The target was an N-acetyltransferase domain-containing protein from Alphaproteobacteria, or possibly one domain of it.

Target sequence: MIPGVTVRDMTAADLDAARGLIDQLGYDIPADEMERRFRAVTEADGHHALMVAELDGGIVGLLHIFARPALEKPVEALVQSLVVDQTLRGSGIGRALMDRAEGWARGRGLESVTLHTRATRAEARAFYRALGYDEVAEAMLMRKTLHPE

Starting binder, a 63-residue minibinder: GKNKEEFLIVLHNKDNDSWRLVLRPKKGGLYPYKIKRITKEEAEKLLKEDPEIKFVEATNIYQ

Co-folded model of the target and the binder:
């Protein structure tokens, strides 16, 4: 872990920096769209948490976790996204974010944290295994685009 | 900044075939950086002409 890394809740003031992290991945999100998405997540009645990693006044990572109720199994925490500055990977930023996310889940009485990563992403799989995650299943992501009428 | 004062990093994300150039200060590491969209051809030229430029495969750790 890099000394001086702190993890805290994301605020609207972080959105431009968050857009920059996502821009590193080749996704261009307009500022007004990013703000709309932020409001939608934060207005979901406490079922979601957004957090950022900060180092020396810079935002170097972000994580989105939420609680997902289900009929057939206990509610679980799901990590929706984890994005780390691509030029700083391997520096413990991702671990710091995951540590806070797991704390959030424990604070809500949840017994597990679940996430999906692509089977072909060996670096991501190694990262989560090093944090104590077990690979428990493989699944296909199925999507249908719905066209307006 | 110049090359001596900044790292130049070429990022490629296979998932969307995007290319970016990041200019990150050599000191402090976390201060504001610059990022710009580049083409594959521009990236290849940069990497061929300057061996100090780093290439990083960009990846969303989740997804």
């Amino acid at each position: 872990m890099i000394p001086g890394v702190t993890v805290r809740d994301m605020t609207a003031a972080d959105l431009d920096a968050a857009r920059g992290l996502i821009d590193q991945l080749g996704y261009d999100i307009p500022a007004d769209e990013m703000e709309r998405r932020f409001r939608a997540v934060t207005e979901a009645d406490g079922h979601h948490a957004l957090m950022v990693a900060e180092l020396d006044g810079g935002i170097v990572g972000l994580l989105h976790i939420f609680a997902r109720p289900a009929l057939e199994k206990p509610v679980e925490a799901l990590v929706q996204s984890l994005v780390v500055d691509q030029t700083l990977r391997g520096s413990g930023i991702g671990r710091a974010l995951m540590d806070r996310a797991e704390g959030w889940a424990r604070g809500r009485g949840l017994e597990s944290v679940t996430l999906h990563t692509r089977a072909t992403r060996a670096e991501a799989r190694a990262f989560y295994r090093a944090l104590g995650y077990d690979e428990v299943a493989e699944a296909m992501l199925m999507r249908k685009t719905l066209h307006p009428e | 900044g110049k090359n001596k004062e900044e790292f130049l990093i070429v990022l490629h994300n296979k998932d969307n075939d995007s290319w970016r150039l990041v200019l990150r200060p050599k000191k402090g590491g976390l201060y504001p950086y610059k990022i710009k969209r580049i083409t594959k051809e521009e990236a290849e030229k940069l990497l061929k002409e300057d061996p100090e430029i780093k290439f990083v495969e960009a990846t969303n750790i989740y997804q």

The site on the target included a helix carrying D23, Q24 and L25, a strand around L82, the loop from D85 to R89, and a stretch bearing R118 and R121. All structures and outcomes here were computed, and none was tested in the laboratory. Each step altered the binder and was compared with the incumbent, the best design up to that point.

The first step was L30K, at a binder loop leucine that rested against the target's L55, D56 and L88. Predicted binding was weaker. The lysine found no lasting partner, probably because a charged, flexible side chain was a poor replacement beside the target's leucines.

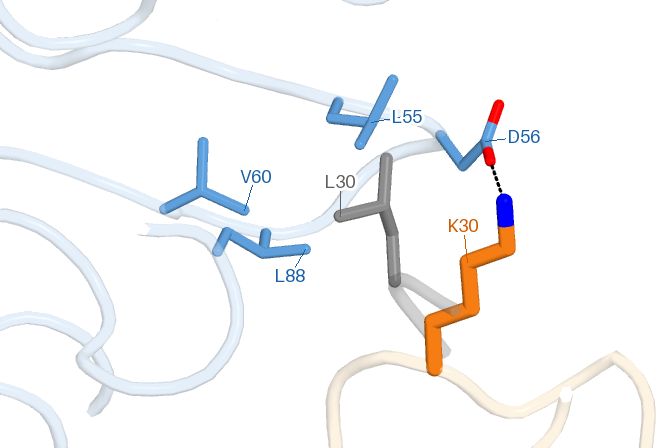
L30K near the target's L55, D56 and L88, with the old side chain gray, the new one orange and target residues blue. Only one of the repeated predictions is pictured each time, with dashes for its possible hydrogen bonds; a bond that most other predictions lack is treated as absent in the text.

I61L changed a residue in the binder's C-terminal tail that packed against the target's L82, F127 and Y128 and made a backbone hydrogen bond to T117. The variant came out ahead in the prediction and became the incumbent. Leucine touched the target's L82, A124 and F127, its backbone bonded to Y128, and binder T59 gained hydrogen bonds to the target's R89 and E123. Moving the side chain's branch outward may have seated the tail better.

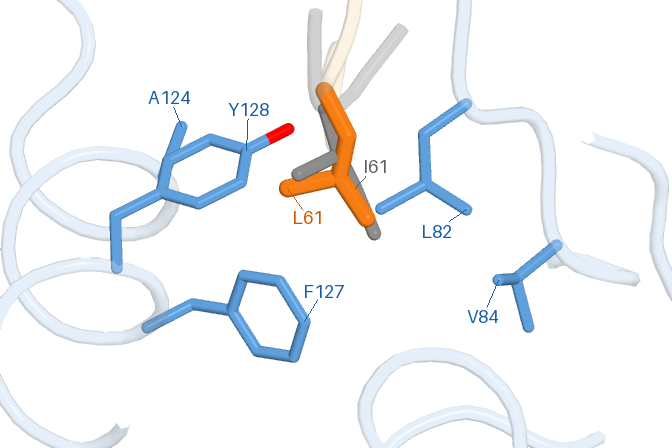
I61L among the target's L82, A124, F127 and Y128.

R24F replaced an arginine on the binder's second strand that formed a salt bridge with the target's D85 and a hydrogen bond to T87. It was predicted to diminish binding sharply. Phenylalanine merely leaned on T87, and a bulky nonpolar ring plausibly suited this polar spot badly.

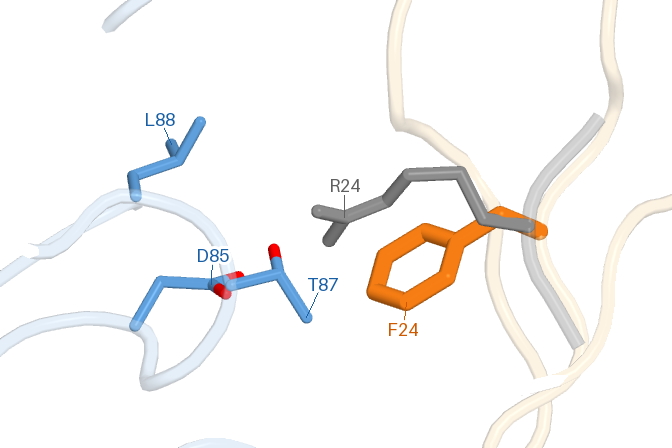
R24F beside the target's D85 and T87.

On the same strand, R20Y removed an arginine that paired with the target's D23 and D28 and hydrogen-bonded to the backbone of D23 and G26. This design fell far behind in the prediction. It could not be placed reliably on the target, which suggested that the acidic patch needed a positive partner.

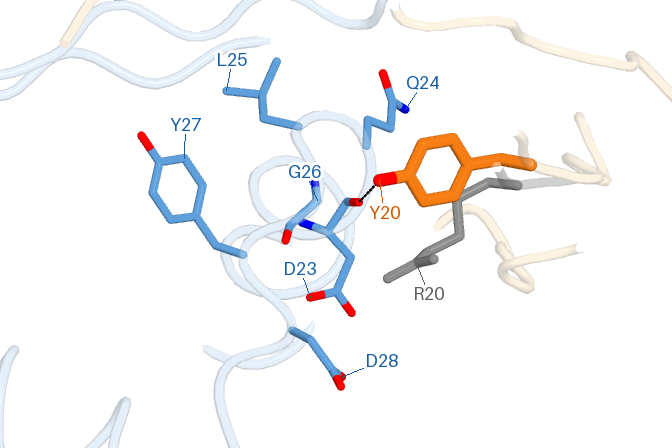
R20Y by the target's D23, G26 and D28.

L61T revisited the tail leucine, which lay against the target's L82, A124 and F127. Predicted binding weakened. Threonine kept only A124, and binder T59 lost its new hydrogen bonds. The smaller, more polar side chain probably left this hydrophobic surface underfilled.

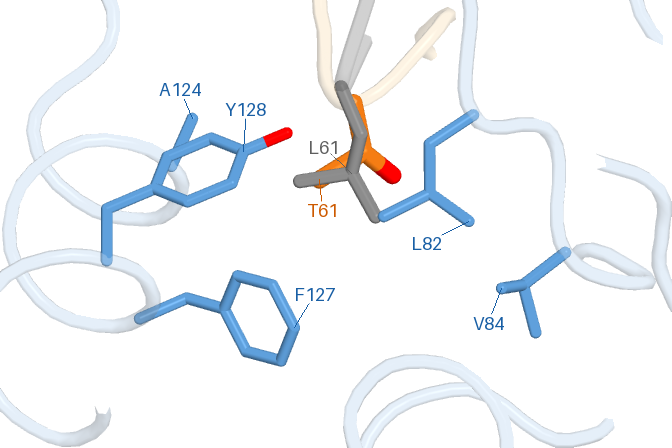
L61T among the target's L82, A124 and F127.

Next came N16R, at a loop asparagine that hydrogen-bonded to the backbone of the target's L25 and touched Y27. Binding was predicted to be much weaker. Arginine bonded to the target's G26 backbone instead, while binder N13 and S18 lost their bonds to L25 and binder D15 lost its salt bridge to R118. The long side chain seemed to unsettle its neighbours.

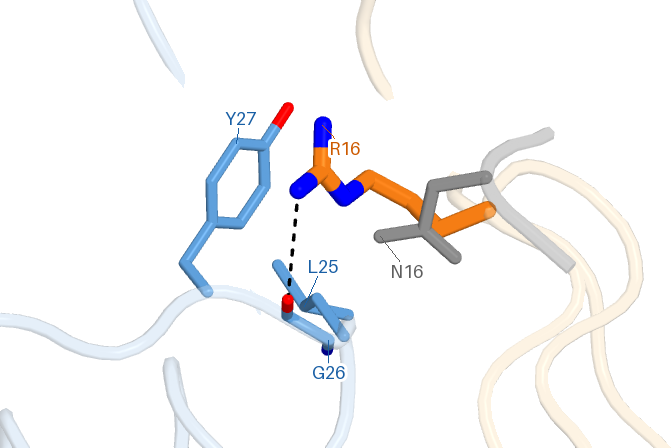
N16R against the target's L25, G26 and Y27.

Y33W enlarged a loop tyrosine that hydrogen-bonded to the target's Q24. The variant came out well behind in the prediction. Tryptophan lay against the target's D85 instead, and either its bulk or the missing hydroxyl could have been responsible.

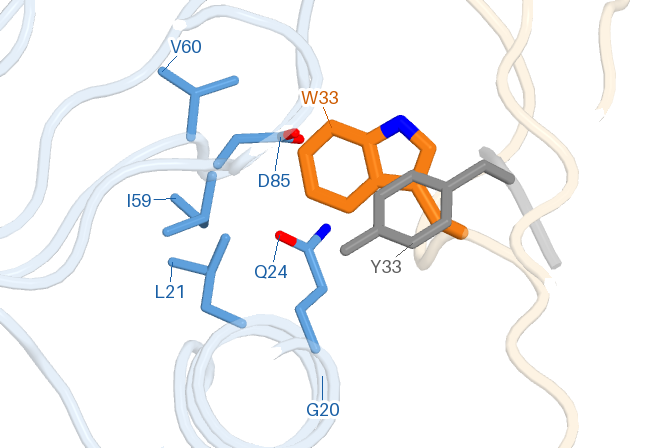
Y33W near the target's Q24 and D85.

In N13Y, the outgoing asparagine, on the binder's first strand, touched the target's L25 and hydrogen-bonded to its backbone. The substitution was predicted to diminish binding greatly. No convincing bound arrangement emerged; a large ring presumably could not reproduce the short amide's close approach.

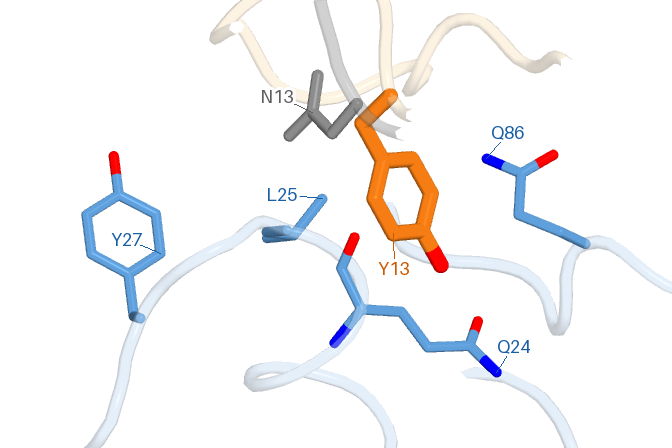
N13Y beside the target's Q24 and L25.

I35T altered a third-strand isoleucine that packed along the target's D23 and Q24. Predicted binding was far weaker, and the binder's position became uncertain. Even polar residues offer nonpolar carbons to pack against, and threonine may have covered too little of them.

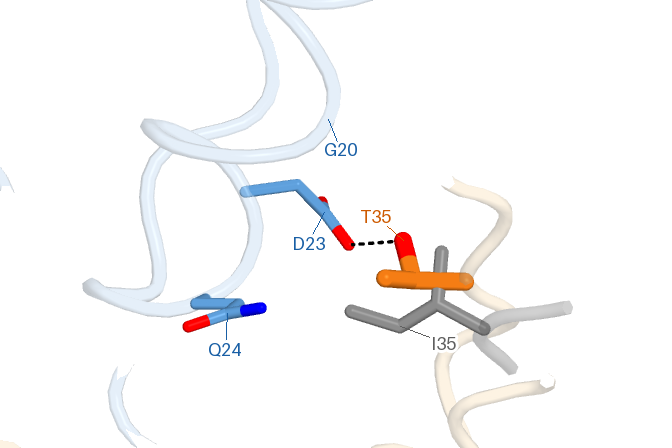
I35T against the target's D23 and Q24.

Y62F took the hydroxyl from a tail tyrosine that touched the target's L25 and S81 and hydrogen-bonded to Y27, with its backbone bonded to R121. It finished far behind in the prediction. Without a trustworthy model of the complex, the cause remained unclear, though a ring this large may have needed its hydroxyl to settle there.

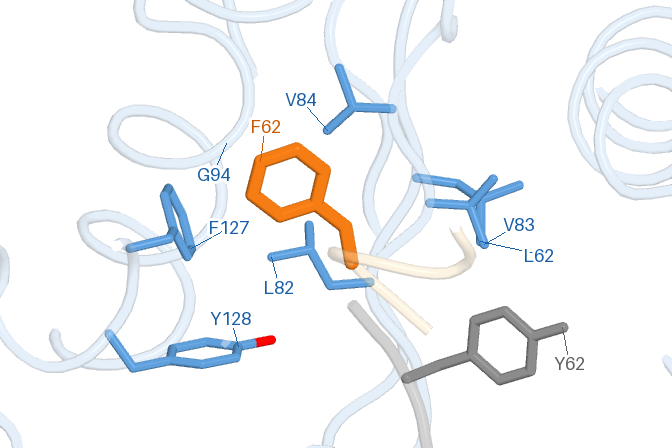
Y62F laid onto the incumbent's pose, with the target's L82, F127 and Y128.

D15G removed a loop aspartate that formed salt bridges with the target's R118 and R121. Predicted binding became much weaker. Glycine held no persistent contact, and nearby binder residues N16 and S18 lost contacts too. Both the lost charge and a floppier loop probably contributed.

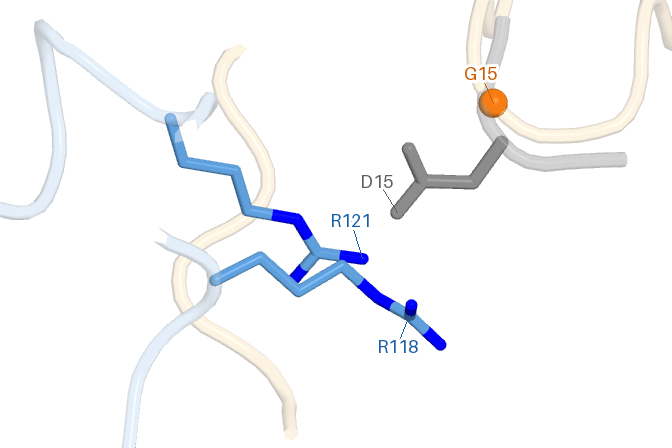
D15G facing the target's R118 and R121.

L30R returned to the loop leucine, which in this incumbent touched the target's L88. The design came out behind in the prediction. Arginine only grazed the target's D56, G58 and D85, apparently giving up hydrophobic packing without securing a salt bridge.

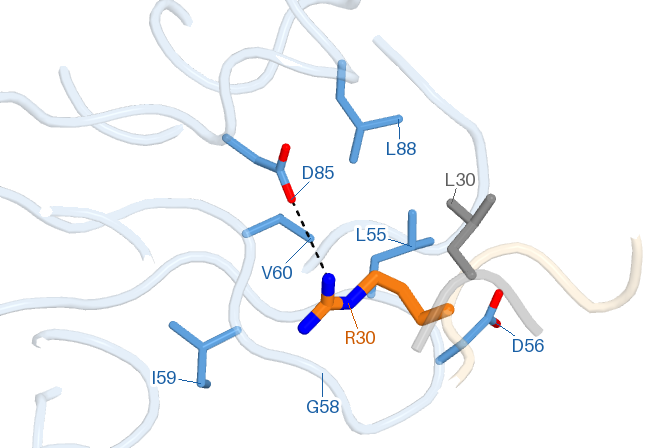
L30R near the target's D56, G58, D85 and L88.

N16D put a charge on the asparagine that bonded to the target's L25 backbone and touched Y27. This was predicted to diminish binding severely, and no dependable placement was found. Aspartate cannot donate a hydrogen bond to a backbone carbonyl; together with N16R, this suggested a need for a short, neutral donor.

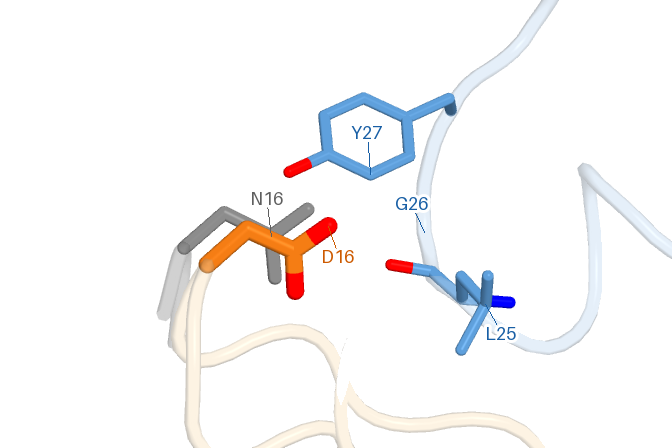
N16D laid onto the incumbent's pose, with the target's L25, G26 and Y27.

I9T changed a first-strand isoleucine that packed against the target's T87. It was predicted to boost binding, and the variant took over as incumbent. Threonine touched the same residue, so the contacts did not explain the gain.

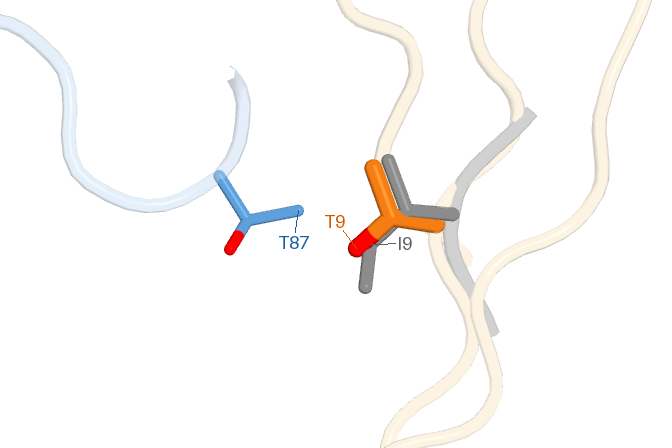
I9T beside the target's T87.

Y31R replaced a loop tyrosine that lay on the target's G58 and V60 and hydrogen-bonded to D85. Predicted binding was essentially unchanged, so the incumbent stayed. Arginine just brushed the target's D56, G57 and G58, but a new backbone hydrogen bond between binder L30 and target D56 may have compensated.

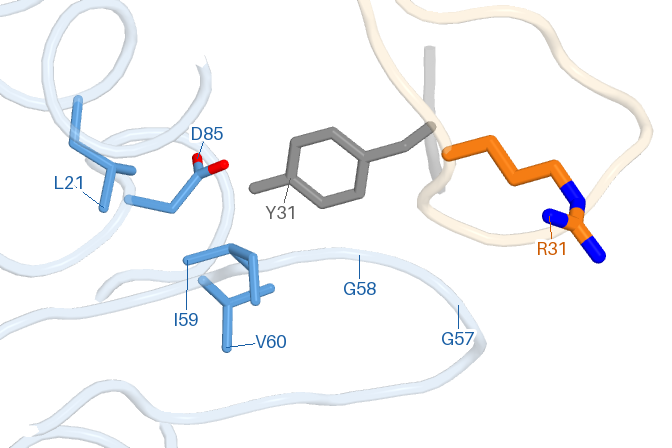
Y31R near the target's G57, G58, V60 and D85.

The next step combined two substitutions, R24Q+L30K. The arginine had engaged the target's D85 and T87, while the leucine touched L55 and bonded through its backbone to D56. The pair came out ahead in the prediction and was carried forward. The glutamine had no stable partner, the lysine rested on the target's G58, and binder Y31 shifted onto the target's L55 and L88, pairing its backbone with I59.

That rearrangement may have repaid the lost salt bridge, but neither substitution could be credited separately: R24Q was never tried alone, and L30K alone had fallen behind in an earlier background. The salt bridge was evidently dispensable here, so R24F may have suffered partly from the ring itself.

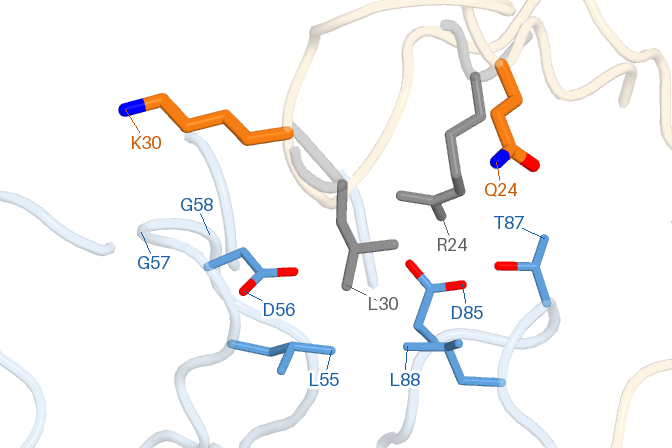
R24Q+L30K with the target's L55, G58, D85 and T87.

Y62V shrank the tail tyrosine, which now touched the target's L25, Y27, S81 and V83. Predicted binding was stronger, and the substitution was kept. Valine packed along the target's strand from V79 to L82, while binder N60 gained hydrogen bonds to the target's Y27 and R121. A compact side chain perhaps let the tail settle in a way that phenylalanine had not allowed, with N60 taking over as a polar partner for Y27.

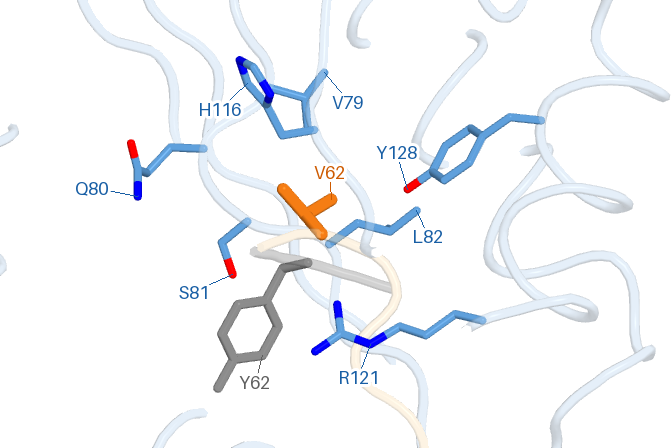
Y62V along the target's V79, Q80, S81 and L82.

The best design overall carried I9T+R24Q+L30K+I61L+Y62V. Its predicted binding was far stronger than that of the starting binder, and its interface was modelled with confidence.

Final sequence: GKNKEEFLTVLHNKDNDSWRLVLQPKKGGKYPYKIKRITKEEAEKLLKEDPEIKFVEATNLVQ

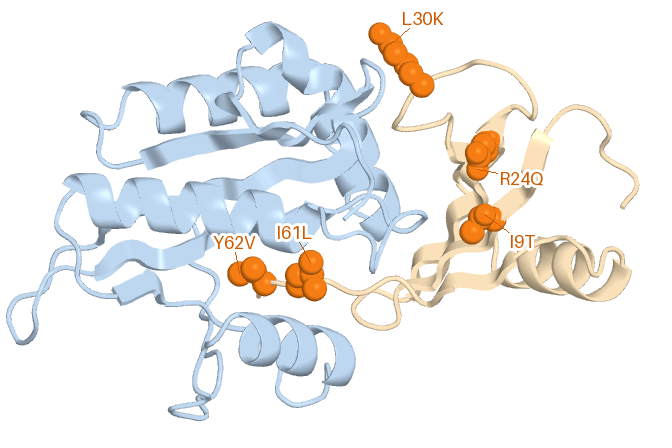
The final complex, with the target pale blue, the binder pale orange and side chains that differ from the start as orange spheres.

For this target, the predictions favored a polar core on the binder: short neutral amides at 13 and 16 for the target's backbone at L25 and G26, an aspartate at 15 for R118 and R121, and an arginine at 20 for D23. Around the target's D23 and Q24, they preferred isoleucine at binder position 35 and tyrosine at 33. In the tail, they favored leucine at 61 and a compact valine at 62, packed near the target's L82.

Elsewhere the binder had more freedom: threonine was preferred at 9, position 31 tolerated arginine, and glutamine at 24 with lysine at 30 helped as a pair. The predictions argued against disturbing the polar core, introducing bulky rings at 13, 20 or 24, enlarging 33, using threonine at 35 or 61 or phenylalanine at 62, and placing a positive charge at 30 on its own.